Student: The target is the HMA domain of copper-transporting ATPase 2 from Rhizobium meliloti. Its sequence is ATEELQIEGMTCASCVSRVEKALKAVPGVADAAVNLATEKATVSLISGTADLSALEAAVRGAGYELR

The starting binder is a nanobody with the sequence EVQLVESGGGVVQPGGSLRLSCAASGFTSERNVMYWYRQAAGIERELIASISSDGSAAYVDSVKGRFTISRDNSENTMYLQMNSLRAEDTGLYYCARLDFYFDDDDYDDDGAFKYWGQGTLVTVSS

Structure prediction before any mutation:
Amino acid sequence: ATEELQIEGMTCASCVSRVEKALKAVPGVADAAVNLATEKATVSLISGTADLSALEAAVRGAGYELR
Amino acid sequence: EVQLVESGGGVVQPGGSLRLSCAASGFTSERNVMYWYRQAAGIERELIASISSDGSAAYVDSVKGRFTISRDNSENTMYLQMNSLRAEDTGLYYCARLDFYFDDDDYDDDGAFKYWGQGTLVTVSS
């Protein structure tokens, strides 16, 4: 399964790396890719283990906001 | 050196309550998120609830209104109050934690790290 998140507050390349690391750490995430230009993260999930709320918590925990 | 230890599991009748604890020791990051997951037999672990270091909490639909997550940062402990328990709530309940290490002066040390506890068993049966 694939989820997309719209992330606010990413202003630099290190922000992209931090958000990617945070999302990849969430249990049940297979992969995460963040695009600074679109401010979107695309997250591949292992079926049944994680859902959107866990991803949102990680993004906010890393210091960024969601749309 | 870091450790997550769950406690408070047990056998309870349907409609009953339990309070789980997750004691976190050895962690140094102030920027973190903690989660409760559960795993019934033959099923992958599923998210139940999350709580950030500032106390912001979120829940999956199946437990909203019945479960409350909280944390006491001074004791480095997270809690899950489970009310109105049902047979389908039976399973191993795991504490999980993500720690974020973001240092603007040293990008090589940026990291996000995941930790699991051993789990505490909750059995809801009549």

Where does it sit?

Tutor: It covers a helical face and the adjoining loops. There the target offers small side chains, including Ala22, Ala25, Val26, Pro27, Ala54, Ala57 and Ala62, with the positively charged Arg18 and Lys21 alongside. Numbering runs sequentially along each chain, without an antibody scheme. All structures and outcomes here are computed, and none is confirmed by experiment. Each design is compared with the best so far, the parent sequence.

Student: Does Tyr35→Trp in CDR1 weaken the binder's hold on the target?

Tutor: Yes, the predicted hold weakens. Tyrosine rests against target Ala54 and Ala57 and hydrogen-bonds to the Ala54 backbone. Tryptophan reaches target Val26 and Pro27 but gives up that bond and the Ala57 contact, while binder Leu98 loses Val26. The larger ring apparently cannot repay what it displaces.

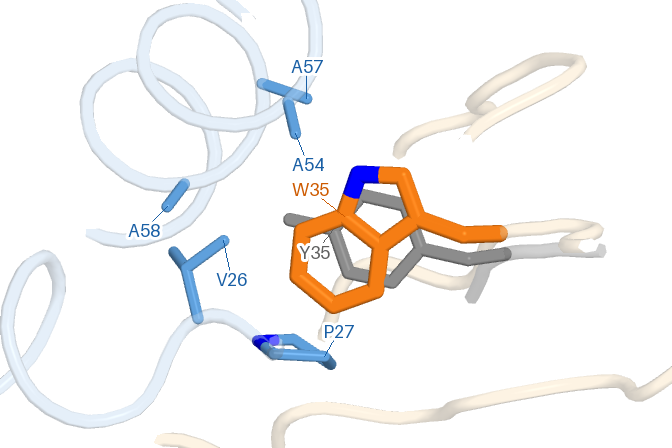
Tyr35→Trp, with the old side chain gray, the new one orange, and target Val26, Pro27, Ala54, Ala57 and Ala58 blue. Only one of the repeated predictions is pictured each time, with dashes for its possible hydrogen bonds; the text goes by what most predictions agree on, which may be fewer bonds.

Student: True or false: Ser52→Thr + Phe102→Trp + Asp103→Ser favors binding relative to the parent sequence.

Tutor: True, as predicted, and this becomes the parent sequence. In CDR3, Trp102 keeps phenylalanine's contacts with target Arg18 and Ala62 and adds a hydrogen bond to the Ala62 backbone, which suits its ring NH. Ser103 gains a backbone hydrogen bond with Arg18, while Thr52 in CDR2 only grazes the target. Together they outweigh losses that include binder Asp104's salt bridge to Arg18, though no single mutation can take the credit.

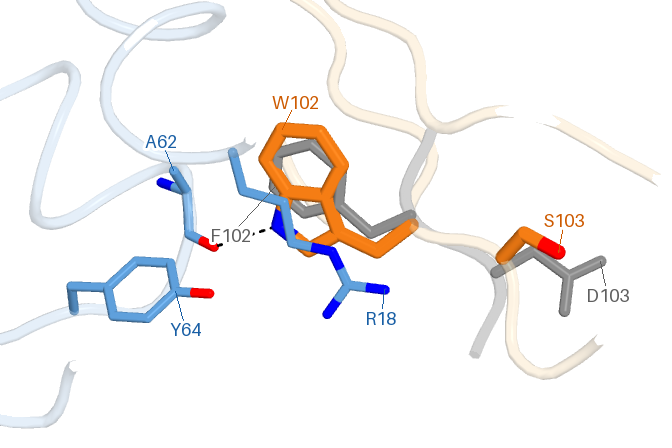
Phe102→Trp + Asp103→Ser beside target Arg18, Ala62 and Tyr64.

Student: Should Ser50→Val in CDR2 be avoided?

Tutor: Yes, predicted binding drops. Serine lightly brushes target Ser53 and Ala57, whereas valine settles against Ala57. That looks helpful, so the contacts don't explain the drop.

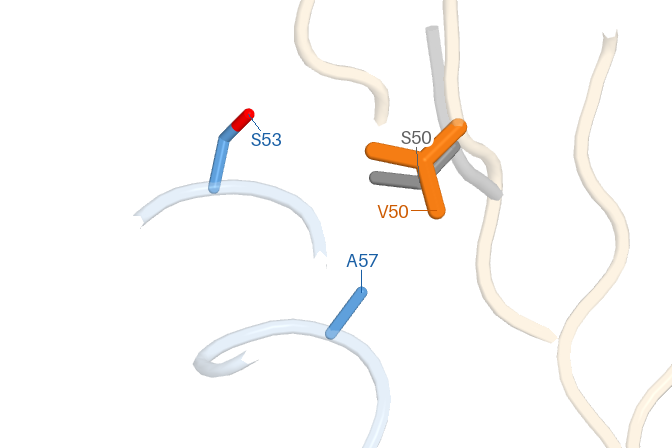
Ser50→Val beside target Ser53 and Ala57.

Student: Does Asp110→Leu in CDR3 loosen the hold?

Tutor: Yes, the modelled hold is looser. Aspartate forms a salt bridge with target Arg18 and a backbone hydrogen bond with Lys21. Leucine makes no lasting contact, and binder Arg31 loses its bond to the target's Ala62 backbone. Despite gains elsewhere, removing a negative charge from this positive patch seems costly.

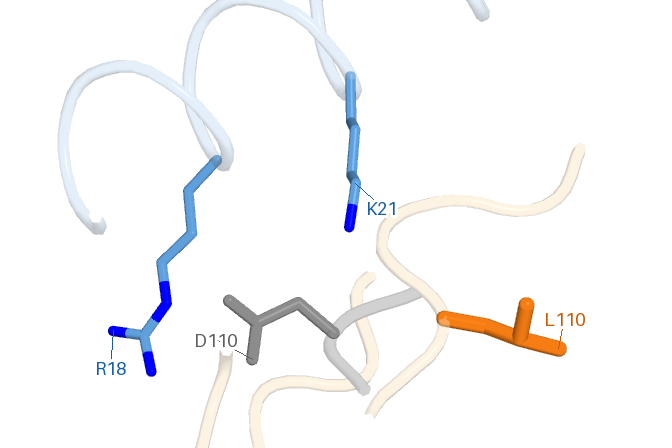
Asp110→Leu beside target Arg18 and Lys21.

Student: True or false: Asn32→Gln in CDR1 favors binding.

Tutor: True, predicted binding improves, and Gln32 joins the parent sequence. Asparagine only skims target Gly61, but with glutamine the two backbones hydrogen-bond, and binder Thr52 settles onto target Ala57. Since the bond uses main-chain atoms, the longer side chain probably helps indirectly, by adjusting the loop.

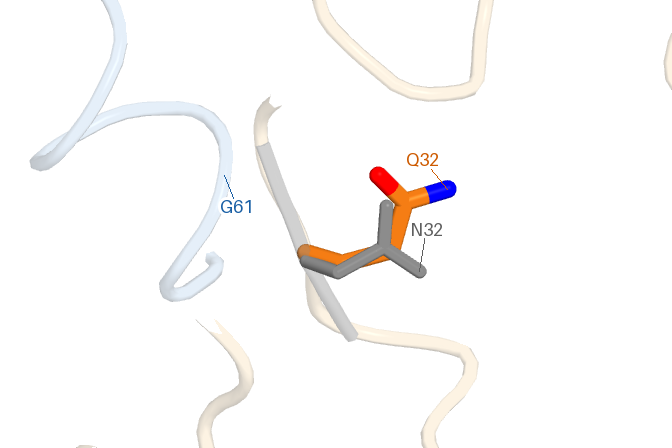
Asn32→Gln beside target Gly61.

Student: Should Ser50→Asn + Trp102→Leu + Ser103→Glu be avoided?

Tutor: Yes, computed binding falls sharply. Asn50 gains a hydrogen bond to target Ser53, but Leu102 loses tryptophan's packing and its bond to target Ala62. Glu103 loses the bond to target Arg18 despite its complementary charge, and binder Gln32's backbone bond goes too. The loosened CDR3 is a plausible cause.

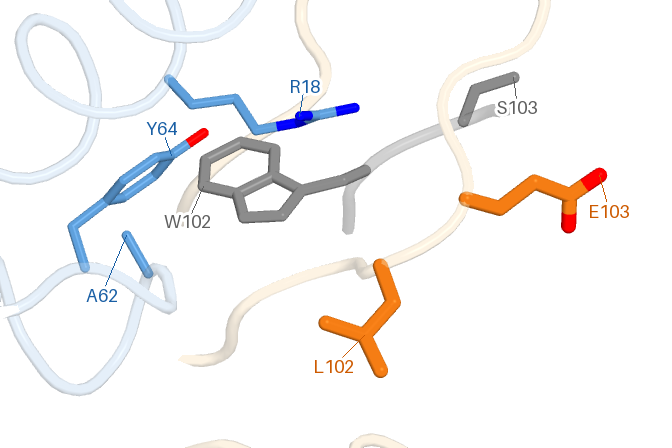
Trp102→Leu + Ser103→Glu beside target Arg18, Ala62 and Tyr64.

Student: Does Leu98→Lys + Ser103→Asp + Asp110→Asn reduce the hold?

Tutor: Yes, greatly, and the prediction finds no reliable placement for the binder. In the parent sequence, Leu98 lies against target Ala25 and Val26. Lysine would bring charge to that nonpolar spot, while Asn110 could not form the salt bridge to target Arg18. Either could contribute.

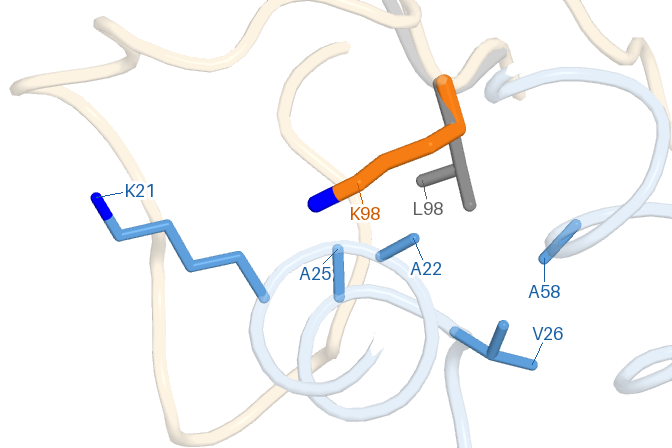
Leu98→Lys, with the variant laid onto the parent's pose, near target Ala22, Ala25 and Val26.

Student: True or false: Arg31→Lys + Val33→Trp + Thr52→Arg favors binding.

Tutor: False; it is predicted to strongly disfavor binding, with no dependable arrangement of the complex. Binder Val33 and Thr52 both sit against target Ala57, so much larger replacements may not fit so close to the helix.

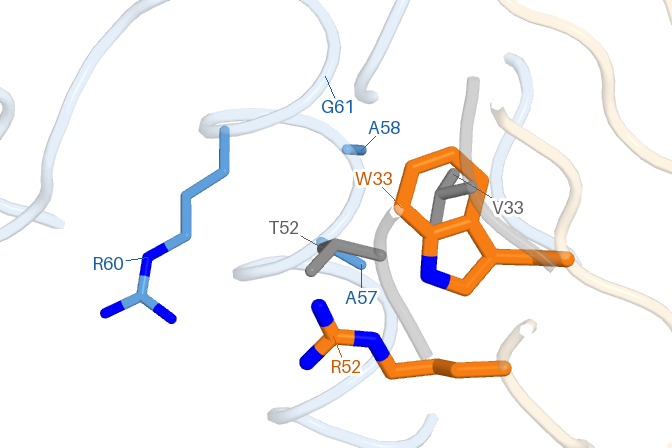
Val33→Trp + Thr52→Arg beside target Ala57, Ala58, Arg60 and Gly61.

Student: Should Arg31→Ser + Ser103→Asp + Asp110→Ser be avoided?

Tutor: Yes, expected binding drops steeply, and the new contacts are too uncertain to read. Binder Ser103 and Asp110 both engage target Arg18 in the parent sequence. Serine at 110 cannot supply the salt bridge, although the other mutations may matter too.

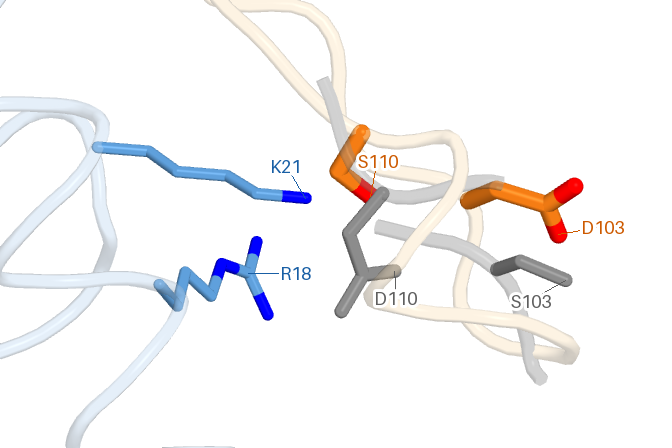
Ser103→Asp + Asp110→Ser beside target Arg18 and Lys21.

Student: Does Arg31→Trp + Gln32→Ser + Trp102→Glu weaken the hold?

Tutor: Yes, the predicted hold is far weaker, and the binder's position is unresolved. All three original residues meet the target around Gly61 and Ala62. Glutamate at 102 offers neither tryptophan's broad ring nor its hydrogen-bond donor, and the CDR1 changes may disturb Gln32's backbone bond.

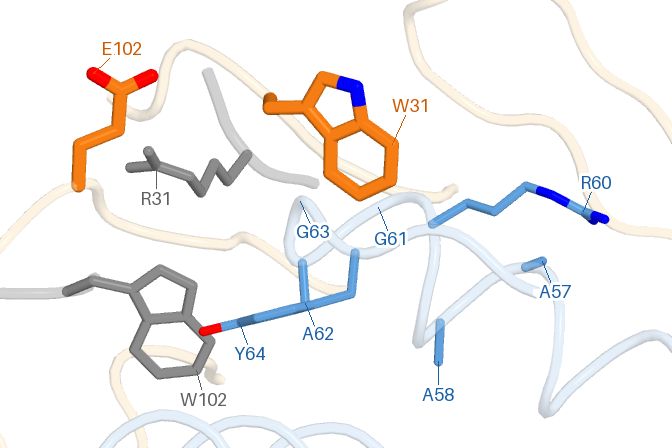
Arg31→Trp + Trp102→Glu, with the variant laid onto the parent's pose, near target Gly61, Ala62, Gly63 and Tyr64.

Student: True or false: Arg31→Leu + Phe100→Lys + Lys114→Ala favors binding.

Tutor: False; modelled binding is far worse, with no trustworthy placement. Binder Phe100 covers target Ala22, Gly61 and Ala62, a patch that seems ill suited to lysine's charge. Shortening binder Lys114 could also cost its contact with target Pro27.

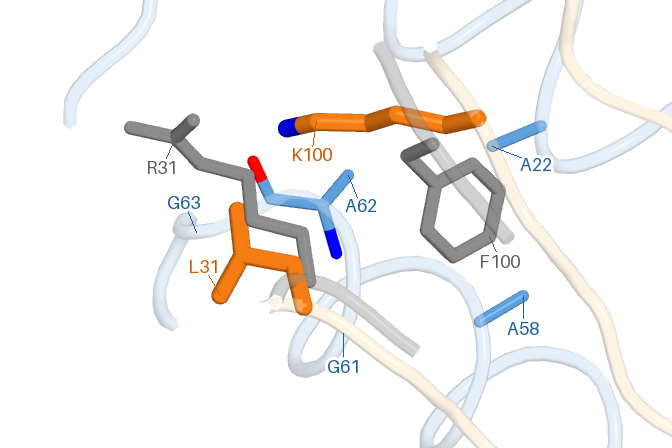
Arg31→Leu + Phe100→Lys beside target Ala22, Ala58, Gly61 and Ala62.

Student: Should Ser50→Val be avoided now that the parent sequence carries Gln32?

Tutor: Yes, predicted binding drops here too. Valine again turns a glancing contact with target Ala57 into packing, but binder Gln32 loses its bond to target Gly61. That loss cannot explain the earlier result, so position 50 may simply prefer a small polar residue.

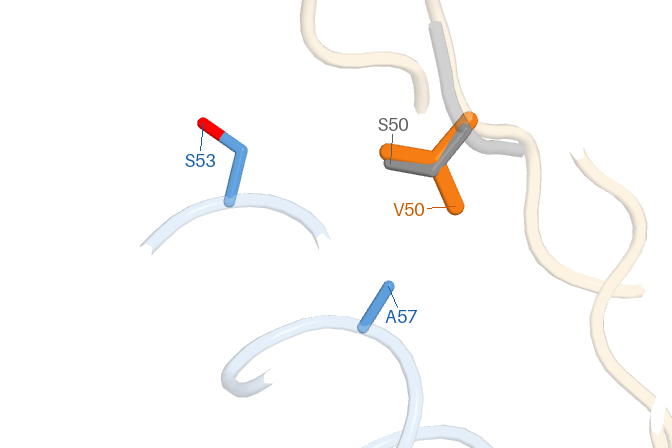
Ser50→Val beside target Ser53 and Ala57.

Student: Does Arg31→Tyr + Tyr35→Val + Tyr107→Gln loosen the hold?

Tutor: Yes, severely in the prediction, which cannot settle on a binding position. Valine cannot reproduce Tyr35's side-chain hydrogen bond to target Ala54, and Gln107 replaces a ring that rests on target Ser14. Their effects can't be separated from the change at 31.

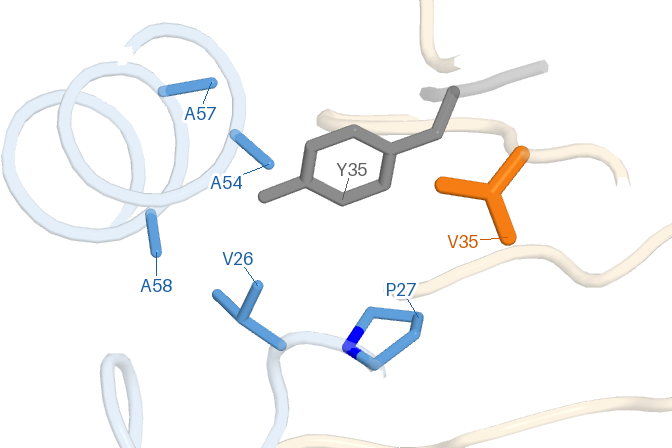
Tyr35→Val beside target Val26, Pro27, Ala54 and Ala57.

Student: True or false: the binder mutations Ala58→Gln + Tyr59→Arg + Phe100→Tyr favor binding.

Tutor: False; they are expected to disfavor it. In CDR2, Gln58 makes closer contact with target Ser53, and position 59 has no stable contact either way. Tyr100 keeps phenylalanine's contacts with target Ala22, Gly61 and Ala62. Its hydroxyl might be awkward on that nonpolar patch, but the contacts reveal no clear cause.

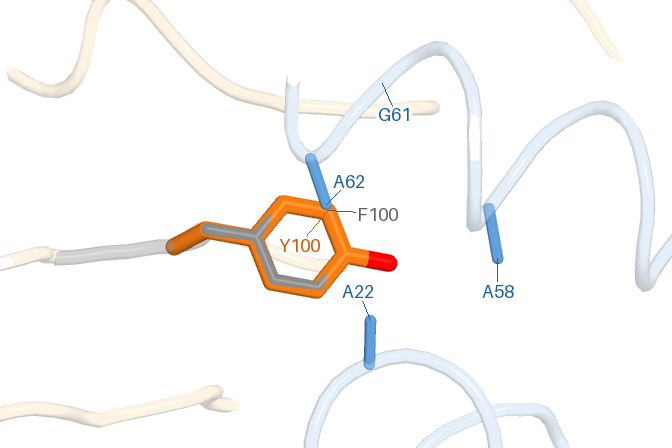
Phe100→Tyr beside target Ala22, Ala58, Gly61 and Ala62.

Student: Should Arg31→Tyr on its own be avoided?

Tutor: Yes, predicted binding falls sharply, and no convincing complex emerges. Arg31 only grazes target Gly61 and Ala62 in the parent sequence, so its contacts don't account for so large an effect. This also cautions against blaming the accompanying mutations whenever a design replaces Arg31.

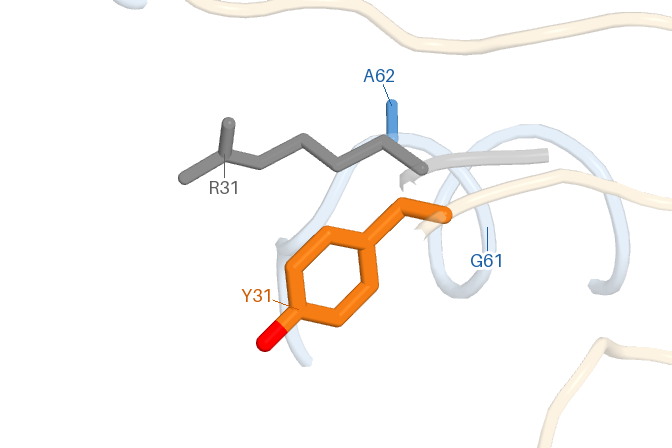
Arg31→Tyr, with the variant laid onto the parent's pose, near target Gly61 and Ala62.

Student: Does Thr52→Met + Tyr59→Trp + Ala112→Lys reduce the hold?

Tutor: Yes, the computed hold is much reduced. Met52 keeps target Ala57 and reaches Arg60, while Trp59 finds no steady partner. Lys112 gives up alanine's packing against target Lys21, and the binder loses Gln32's and Ser103's hydrogen bonds and Asp110's salt bridge. A positive charge near target Lys21 and Arg18 may push CDR3 away.

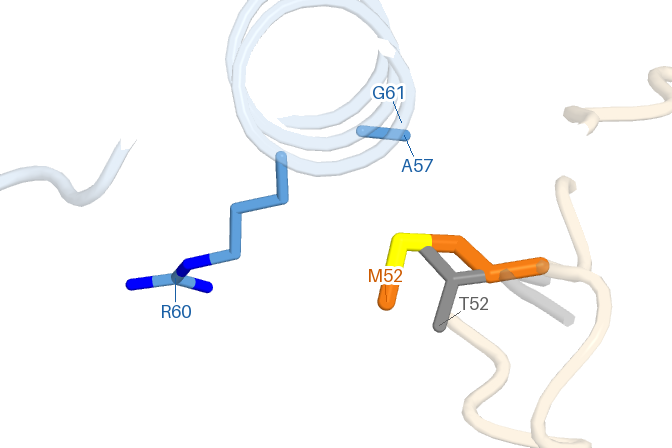
Thr52→Met beside target Ala57, Arg60 and Gly61.

Student: True or false: Arg31→Lys + Val33→Ile + Trp102→Phe favors binding.

Tutor: False; predicted binding is far worse, and the binder sits differently. Lys31 now meets target Gly63, Ile33 lies on target Ala22 and Ala58 instead of Ala57, and Phe102 keeps target Arg18 but loses Ala62. Even chemically conservative mutations can together rearrange an interface.

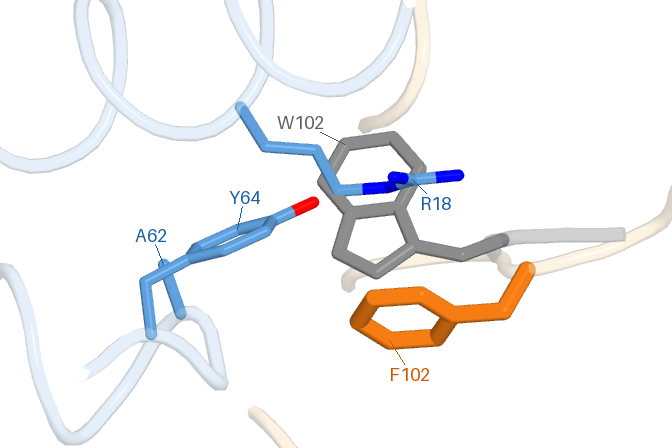
Trp102→Phe, with the old binder laid onto the new pose, near target Arg18, Ala62 and Tyr64.

Student: Should Ser103→Asp + Asp110→Tyr + Ala112→Asp be avoided?

Tutor: Yes, modelled binding drops heavily. Asp103 retains the backbone hydrogen bond with target Arg18, and Asp112 still lies against target Lys21. But Tyr110 loses the salt bridge and merely brushes Lys21, and binder Gln32's backbone bond disappears. Nearby acids apparently don't substitute for one at 110.

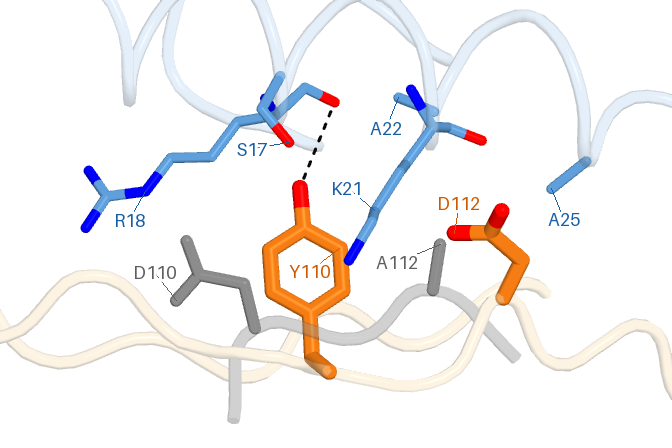
Asp110→Tyr + Ala112→Asp beside target Arg18, Lys21 and Ala25.

Student: Which design is best overall?

Tutor: The one carrying Asn32→Gln + Ser52→Thr + Phe102→Trp + Asp103→Ser. It is predicted to bind far better than the start, with moderate confidence in its interface. Its sequence is EVQLVESGGGVVQPGGSLRLSCAASGFTSERQVMYWYRQAAGIERELIASITSDGSAAYVDSVKGRFTISRDNSENTMYLQMNSLRAEDTGLYYCARLDFYWSDDDYDDDGAFKYWGQGTLVTVSS

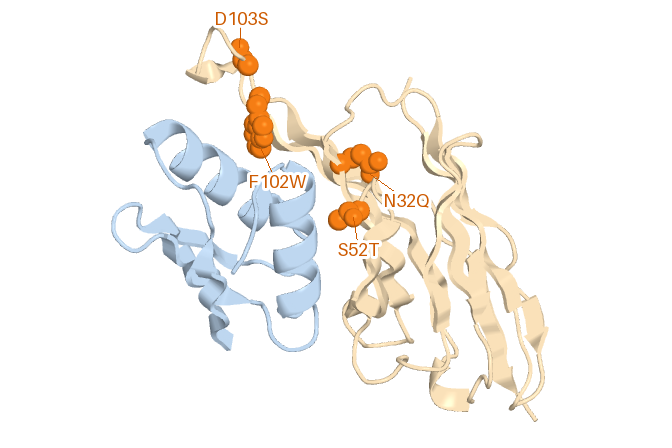
The whole final complex, with the target pale blue, the binder pale orange, and side chains that differ from the start as orange spheres.

Student: What does this target want from a binder?

Tutor: The predictions favor nonpolar and aromatic cover for the target's small residues: binder Leu98 on Ala25 and Val26, Phe100 on Ala22, Gly61 and Ala62, and Tyr37 and Trp116 on Pro27, with compact Val33 and Thr52 against Ala57. They also favor hydrogen bonds to the target's accessible backbone, from the side chains of binder Tyr35, Tyr37 and Trp102 and the main chain of Gln32 and Leu47. At target Arg18 and Lys21, the preferred binder combines acidic Asp110 with small Ser103 and Ala112.

The predictions disfavor tryptophan at binder position 35, valine at 50 and losing the acid at 110. Every design replacing Arg31 fares far worse, so it is best kept despite its light contact. Less certainly, because the evidence comes from combined mutations, they also argue against bulk at 33 and 52 and against charge at 98, 100, 102 and 112.